Client: A lone phenylalanine sits in a loop at this site, beside a helical surface rich in charged residues. The target is a DUF4878 domain-containing protein from Chitinophagaceae, and the binder is a nanobody.

Target sequence: MKKLALLLVASLPLFWACNSNDETSAQQGENDIDAARMFIRSALDGKWKDARRLIVQDPVNVEDLETAERMADRRDALTQRNYREAQITIHDTRKVGDSVSIVTYSNTFKKQKDSVKVVRVGSQWLVDLKYSFPNTNAVQQ

Starting nanobody: QVQLVESGGGLVQAEGSLRLSCLVSGDISDVYSMGWYRQAPGKQREFVARILRGDITDYADSVRGRFTISKDNSKKTLYLQMGSLQPEDTAVYYCRLRKDPEYWGQGTQVTVSS

The predicted pose of the binder on its target:
């Protein structure tokens, strides 16, 4: 009696649901909050290549990010570690139509609330640094 | 329209100093940044220093501590004070203003002899 249940490849449903394409999409902001959080995390971690992919690609945004990177690289090692260890809290999202959101956030190191603008460009949500830079607390002390 | 005119370049001995000026004419409203770039023979143009909105200054690592960028809004003039000059600082120095679009001066030659 019983049993060799040879089963069916339980992997089939999970394979389709967990395709690597979903992981690739997760590297880009799929919504306004994700875009903001991914950018803020990348900046706190000093991962400026990742941050670069998450901003609007106009020359002013690129210049603002380059300045932020240089300022962050000049921080001492303890300060850099404190930013890397900080947790992000999203407090509020103010939507302006279908394509602009202002995301209010803080981190457990600096604790001050700040805002970041994200905009939809095609199918992606990207950070527009022109809204808050150079007055972003993540760059200034 | 905006026009930029650099001056103050020249020949100077190593460890010497120069002050570059950039006179800006035309509409200067809505400026994102003003800065200095340089290009040595056979090299790509490279960033030297800039002033962003909120008067935040930024410097390339190779010049930080030796060069100082400043501006005088009443004179519409951007300055670059260059100290402790080395032969590696030899280049054409360009003033840039970015307001969308960006504007460039024609450059001023700085030559540092050993």
């Amino acid at each position: 009696m019983k049993k060799l249940a040879l089963l069916l490849v339980a992997s089939l449903p999970l394979f389709w649901a967990c395709n690597s394409n979903d992981e690739t999409s997760a590297q880009q902001g799929e919504n306004d909050i994700d875009a903001a959080r991914m950018f803020i995390r990348s900046a706190l971690d000093g991962k400026w290549k990742d941050a670069r992919r998450l901003i609007v690609q106009d020359p002013v945004n690129v210049e603002d990010l380059e300045t932020a990177e240089r300022m962050a690289d000049r921080r001492d090692a303890l300060t850099q570690r404190n930013y890397r260890e900080a947790q992000i809290t999203i407090h509020d999202t103010r939507k302006v139509g279908d394509s602009v959101s202002i995301v209010t956030y803080s981190n457990t190191f600096k604790k001050q609330k700040d805002s970041v603008k994200v905009v939809r460009v095609g199918s992606q949500w990207l950070v527009d640094l022109k809204y808050s830079f150079p007055n972003t607390n993540a760059v200034q002390q | 329209q905006v026009q930029l005119v650099e001056s103050g370049g020249g020949l100077v001995q190593a460890e010497g100093s120069l002050r570059l000026s950039c006179l800006v004419s035309g509409d200067i409203s809505d400026v994102y940044s003003m800065g200095w770039y340089r290009q040595a023979p056979g090299k790509q143009r490279e960033f030297v220093a800039r002033i962003l909105r909120g008067d935040i200054t930024d410097y390339a690592d190779s010049v930080r501590g030796r060069f100082t960028i400043s501006k005088d809004n009443s004179k519409k003039t951007l300055y670059l004070q260059m100290g402790s000059l080395q032969p590696e600082d030899t280049a054409v120095y360009y003033c840039r203003l970015r307001k969308d679009p960006e504007y460039w001066g024609q450059g001023t030659q700085v030559t540092v002899s050993s």

How do they meet?

Consultant: That phenylalanine is the target's F133, which the binder's L52 rests against. The binder's R50, R96 and R98 form salt bridges with the target's E63, while its D58 pairs with the target's R70 and R74. Numbering runs sequentially along each chain, without an antibody scheme. All structures and outcomes here are computed, not measured, with each effect coming from a comparison of predicted interfaces.

Client: The first round changes the binder's CDR1, Y to K at position 32. What happens?

Consultant: It ranks higher than the start and is carried forward. The tyrosine lay against the target's V60 and K130, whereas the lysine has no steady contact. The binder repositions, gaining a hydrogen bond from its Y37 to the target's E63 and contact between its L52 and the target's P134, though its D61 loses a salt bridge to R74. Any benefit probably comes through this new seating.

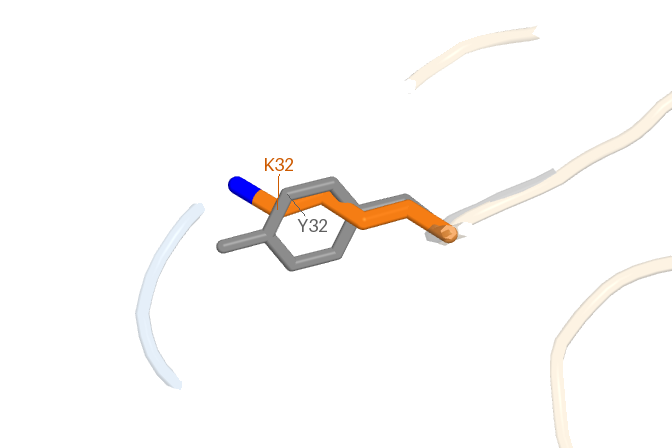
Y to K at position 32, with the old binder overlaid on the new pose and no target residue near enough to draw; close-ups show old side chains gray, new ones orange and target residues blue. The close-ups each come from a single predicted structure, whose polar contacts are dashed; some don't hold up in repeat predictions, and the text doesn't count them.

Client: What about L to P at position 52, in CDR2?

Consultant: Predicted binding is greatly reduced. Leucine covers the target's F133 and P134, and with proline the binder has no reliable placement. Proline offers less reach and constrains the backbone, either of which could spoil the fit.

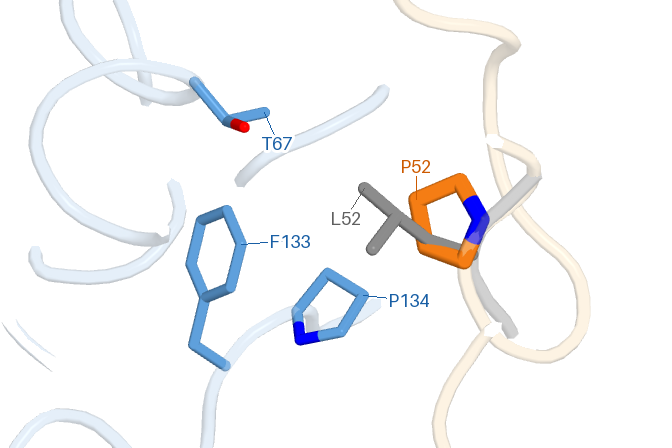
L to P at position 52, overlaid on the earlier pose, with target T67, F133 and P134.

Client: And D to A at position 58, also in CDR2?

Consultant: That ranks far lower. The aspartate hydrogen-bonds to the target's T67 and forms a salt bridge with R70. Alanine can do neither, which may be why the complex becomes uncertain.

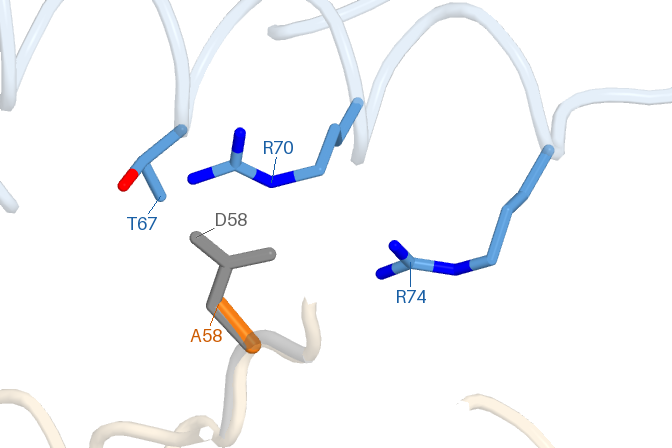
D to A at position 58, overlaid on the earlier pose, with target T67, R70 and R74.

Client: In CDR3, how does R to M at position 96 fare?

Consultant: Predicted affinity falls sharply. Methionine keeps a long side chain but lacks the charge that pairs with the target's E63. No dependable arrangement emerges, suggesting that length alone is insufficient.

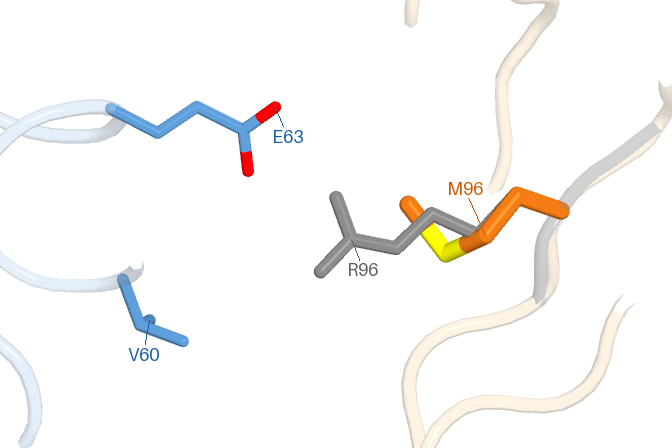
R to M at position 96, overlaid on the earlier pose, with target V60 and E63.

Client: What does V to I at position 31 do in CDR1?

Consultant: Predicted binding is essentially unchanged, so the valine stays. The binder moves, but neither residue holds a steady contact with the target, and the added carbon seems to have nothing to meet.

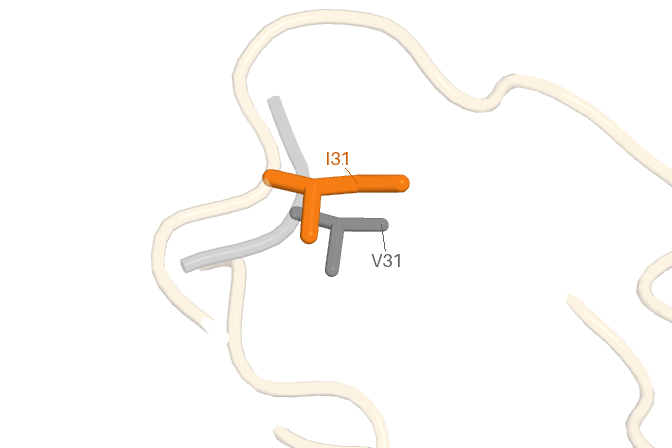
V to I at position 31, with no target residue near enough to draw.

Client: How about Y to E at position 59, in CDR2?

Consultant: Predicted affinity rises, making this the best design so far. The tyrosine only grazed the target's R70, while the glutamate hydrogen-bonds through its backbone to R74. The binder's D58 and D61 also regain salt bridges with R74. The glutamate's side chain makes no such bridge, but its negative charge may help settle this stretch beside the target's arginines.

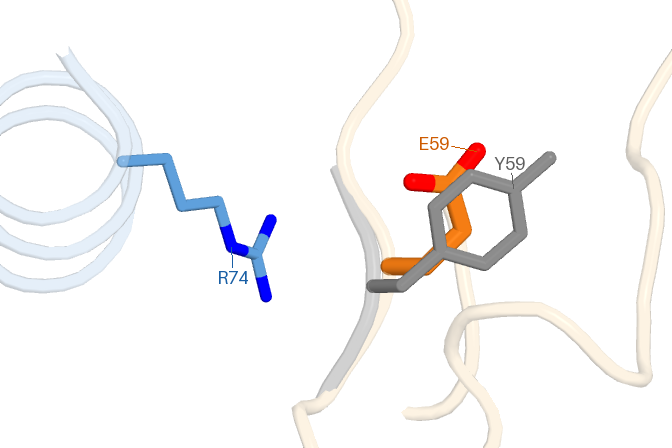
Y to E at position 59, with target R74.

Client: With that edit in place, what comes of L to D at position 52?

Consultant: The design ranks far lower, and its placement is doubtful. A short, charged side chain replaces the leucine lying against the target's F133 and P134. Burying a carboxylate against those nonpolar rings would probably be costly.

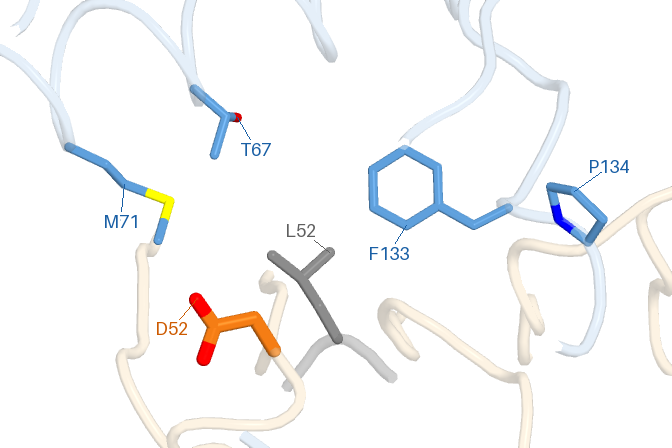
L to D at position 52, with target T67, M71, F133 and P134.

Client: And R to Q at position 96?

Consultant: It ranks lower. The salt bridge to the target's E63 disappears, and glutamine finds no lasting contact despite being able to hydrogen-bond. Together with the methionine result, this points to the positive charge as what matters.

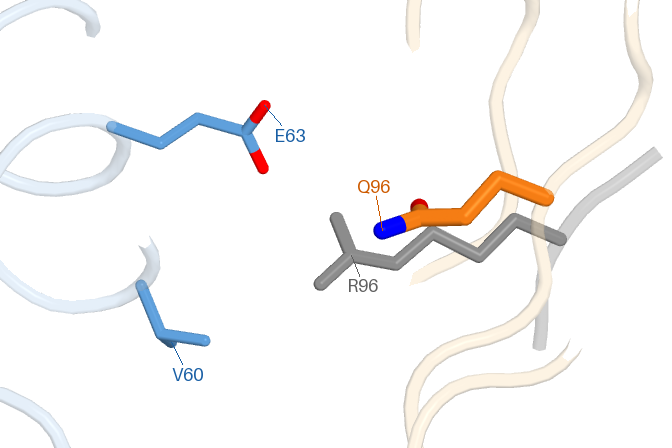
R to Q at position 96, with target V60 and E63.

Client: What is the effect of L to I at position 52?

Consultant: The ranking is about level, and leucine is retained. Isoleucine meets the same target residues, F133 and P134. The patch appears to accept different branching when size and hydrophobic character are preserved.

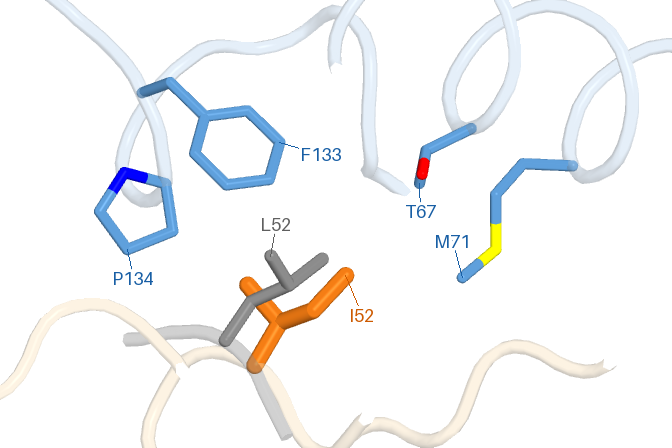
L to I at position 52, with target T67, M71, F133 and P134.

Client: In CDR3, what follows from R to K at position 98?

Consultant: Predicted binding is much reduced. In the best design so far, this arginine touches the target's V60 and pairs with D64. Lysine keeps the salt bridge, loses V60 and hydrogen-bonds to the backbone of the target's L129. The binder shifts, and although its R96 gains a bridge to D64, its Y37 loses hold of E63. Charge alone seems insufficient; arginine's broad, flat tip may help set the orientation.

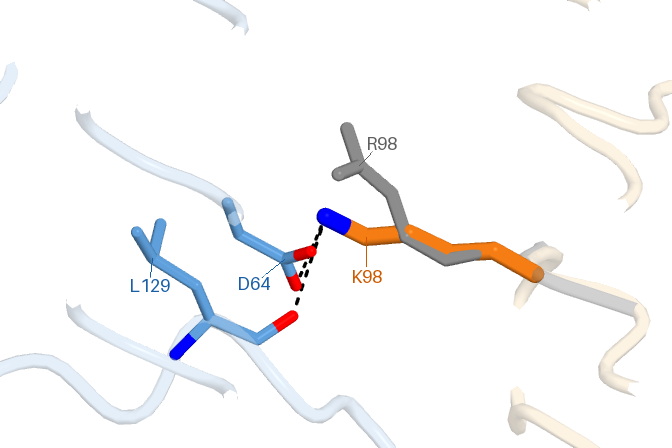
R to K at position 98, with the old binder overlaid on the new pose, and target D64 and L129.

Client: What about R to H at position 50, in CDR2?

Consultant: This one ranks higher and becomes the best design so far. The arginine formed salt bridges with the target's E63 and D64 and a hydrogen bond to T67; histidine simply rests against T67. The binder's R98 gains contact with the target's F133, while its D58 leaves T67 and its I56 leaves M71. Those contacts do not readily explain the gain, though a smaller, mostly neutral residue might ease crowding among the binder's positive charges.

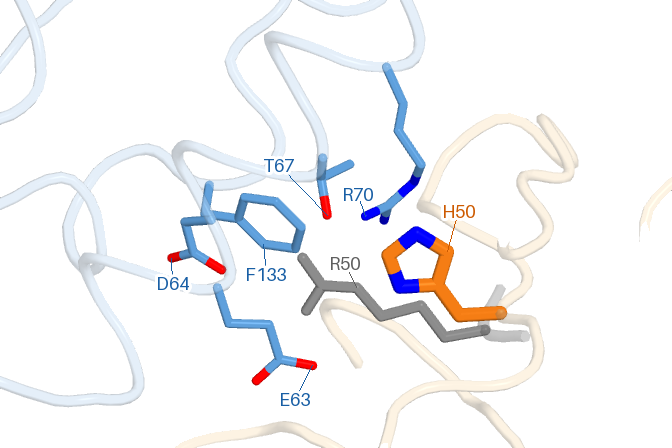
R to H at position 50, with target E63, D64, T67, R70 and F133.

Client: On that background, how does D to V at position 58 do?

Consultant: Predicted affinity drops steeply. The aspartate now bridges the target's R70 and R74. Valine offers those charges only a nonpolar surface, and the binder's position becomes unresolved.

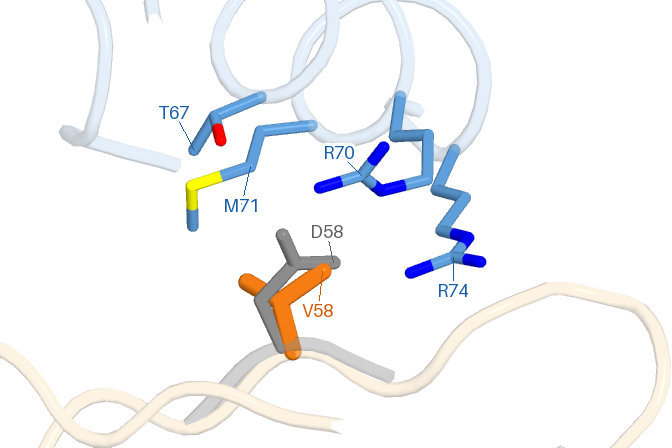
D to V at position 58, overlaid on the earlier pose, with target T67, R70, M71 and R74.

Client: And L to W at position 52?

Consultant: It ranks far below the best design so far. Tryptophan still touches the target's P134 but trades F133 for M71. The large ring apparently cannot sit where leucine and isoleucine do, so being hydrophobic does not guarantee a fit.

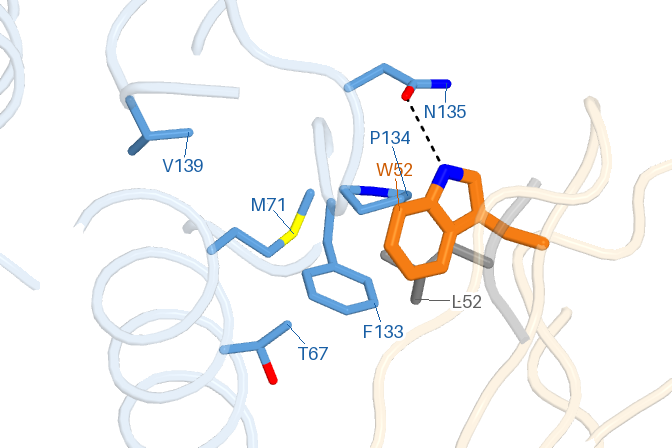
L to W at position 52, with target T67, M71, F133, P134, N135 and V139.

Client: What happens with D to N at position 58?

Consultant: Predicted binding is greatly reduced, with no trustworthy model of the complex. Asparagine nearly matches aspartate's shape but cannot form salt bridges with the target's R70 and R74. That makes charge the likeliest explanation.

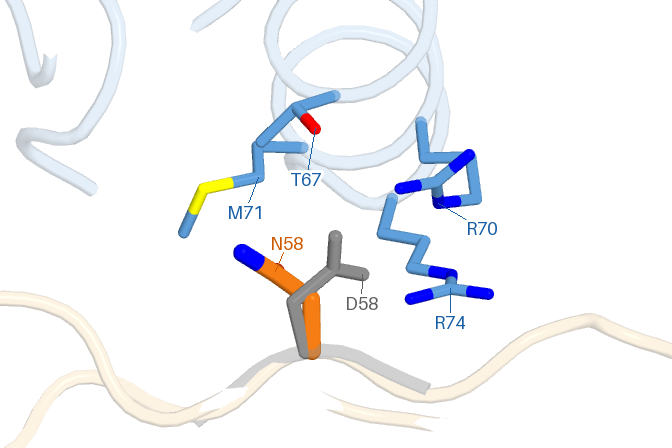
D to N at position 58, overlaid on the earlier pose, with target T67, R70, M71 and R74.

Client: What about K to Y at position 32, restoring the starting residue?

Consultant: The reversal ranks far lower. By now the lysine hydrogen-bonds to the backbone of the target's K130 and touches P134, whereas tyrosine only leans on K130. The binder reorients, its R98 moving from the target's F133 to V60 and its Y37 losing close contact with E63. Lysine thus seems to have acquired a direct role as the interface changed.

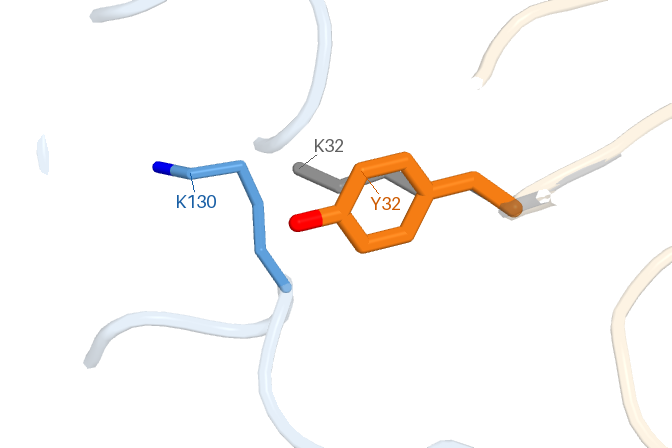
K to Y at position 32, with the old binder overlaid on the new pose, and target K130.

Client: How does D to Q at position 58 compare?

Consultant: There is a large fall in predicted affinity, and the binding geometry is uncertain. Glutamine reaches farther than aspartate, but its neutral amide apparently cannot replace the salt bridges to the target's R70 and R74.

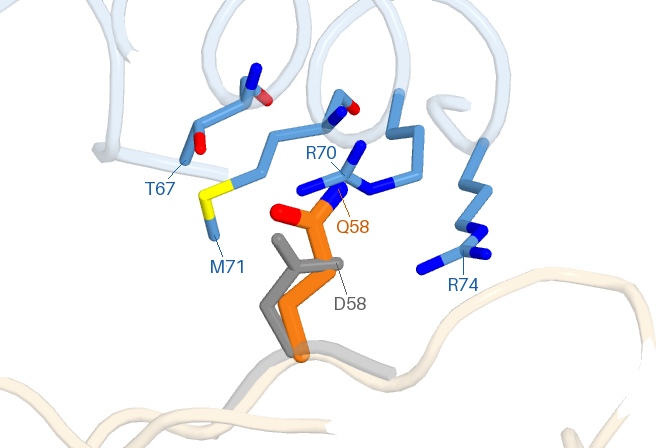
D to Q at position 58, overlaid on the earlier pose, with target T67, R70, M71 and R74.

Client: And D to T at position 58?

Consultant: It ranks much lower, without a convincing placement. Threonine's hydroxyl can hydrogen-bond but brings no charge to the target's R70 and R74. Every neutral replacement tried here, polar or nonpolar, fares similarly.

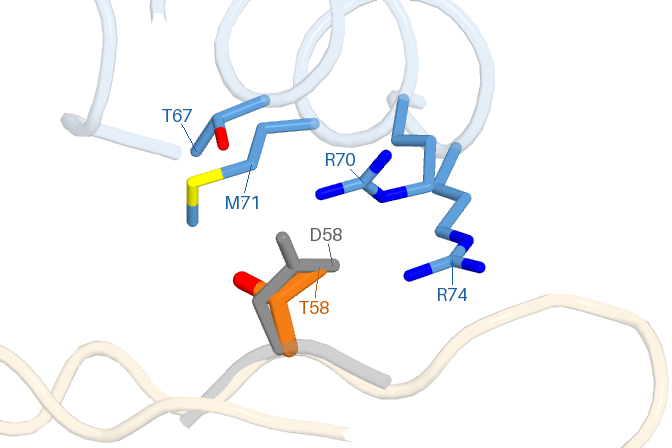
D to T at position 58, overlaid on the earlier pose, with target T67, R70, M71 and R74.

Client: What does R to K at position 98 do now that H50 is present?

Consultant: Predicted binding is again much reduced. Lysine keeps the bridge to the target's D64 but gives up F133, reaching K130 and the backbone of L129 instead. The binder settles differently and makes new contacts, but loses the hydrogen bonds from its K32 to the target's K130 and its Y37 to E63. In both settings, arginine appears to hold the neighboring contacts in place.

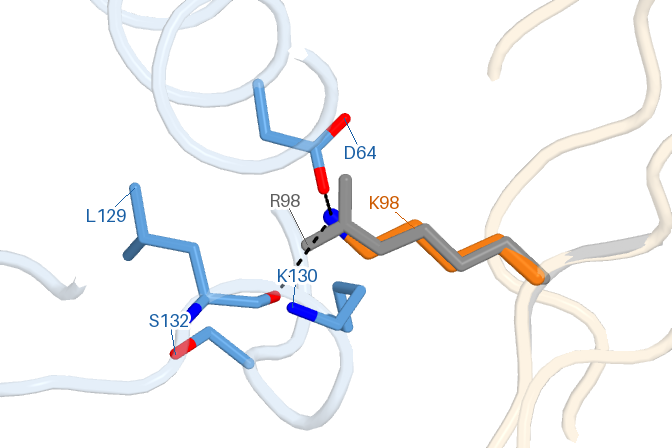
R to K at position 98, with the old binder overlaid on the new pose, and target D64, L129, K130 and S132.

Client: Which design comes out best overall?

Consultant: The one combining Y to K at position 32, Y to E at position 59 and R to H at position 50. It ranks far higher than the start, and its interface is confidently predicted, though whether it really binds is unknown.

Final nanobody: QVQLVESGGGLVQAEGSLRLSCLVSGDISDVKSMGWYRQAPGKQREFVAHILRGDITDEADSVRGRFTISKDNSKKTLYLQMGSLQPEDTAVYYCRLRKDPEYWGQGTQVTVSS

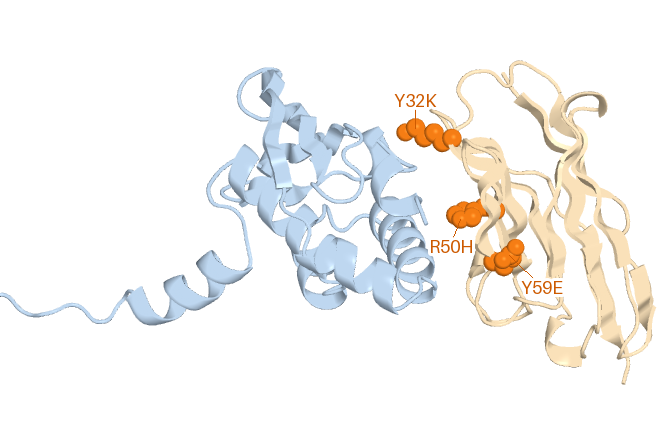
The whole final complex, with the target pale blue, the binder pale orange and side chains that differ from the start as orange spheres.

Client: So what does this target want from a binder?

Consultant: The predictions favor matched charges on the helical surface and a well-sized hydrophobic contact on the loop. Facing the target's R70 and R74, they favor aspartate at binder position 58, supported by E59 and D61. Facing its E63 and D64, they favor arginines at positions 96 and 98, with the binder's Y37 hydrogen-bonding to E63. Leucine or isoleucine at position 52 suits the target's F133 and P134, lysine at 32 suits its K130 backbone, and histidine is preferred over arginine at 50, beside its T67.

They disfavor neutral residues at positions 58 and 96, lysine at 98, tyrosine at 32, and proline, aspartate or tryptophan at 52.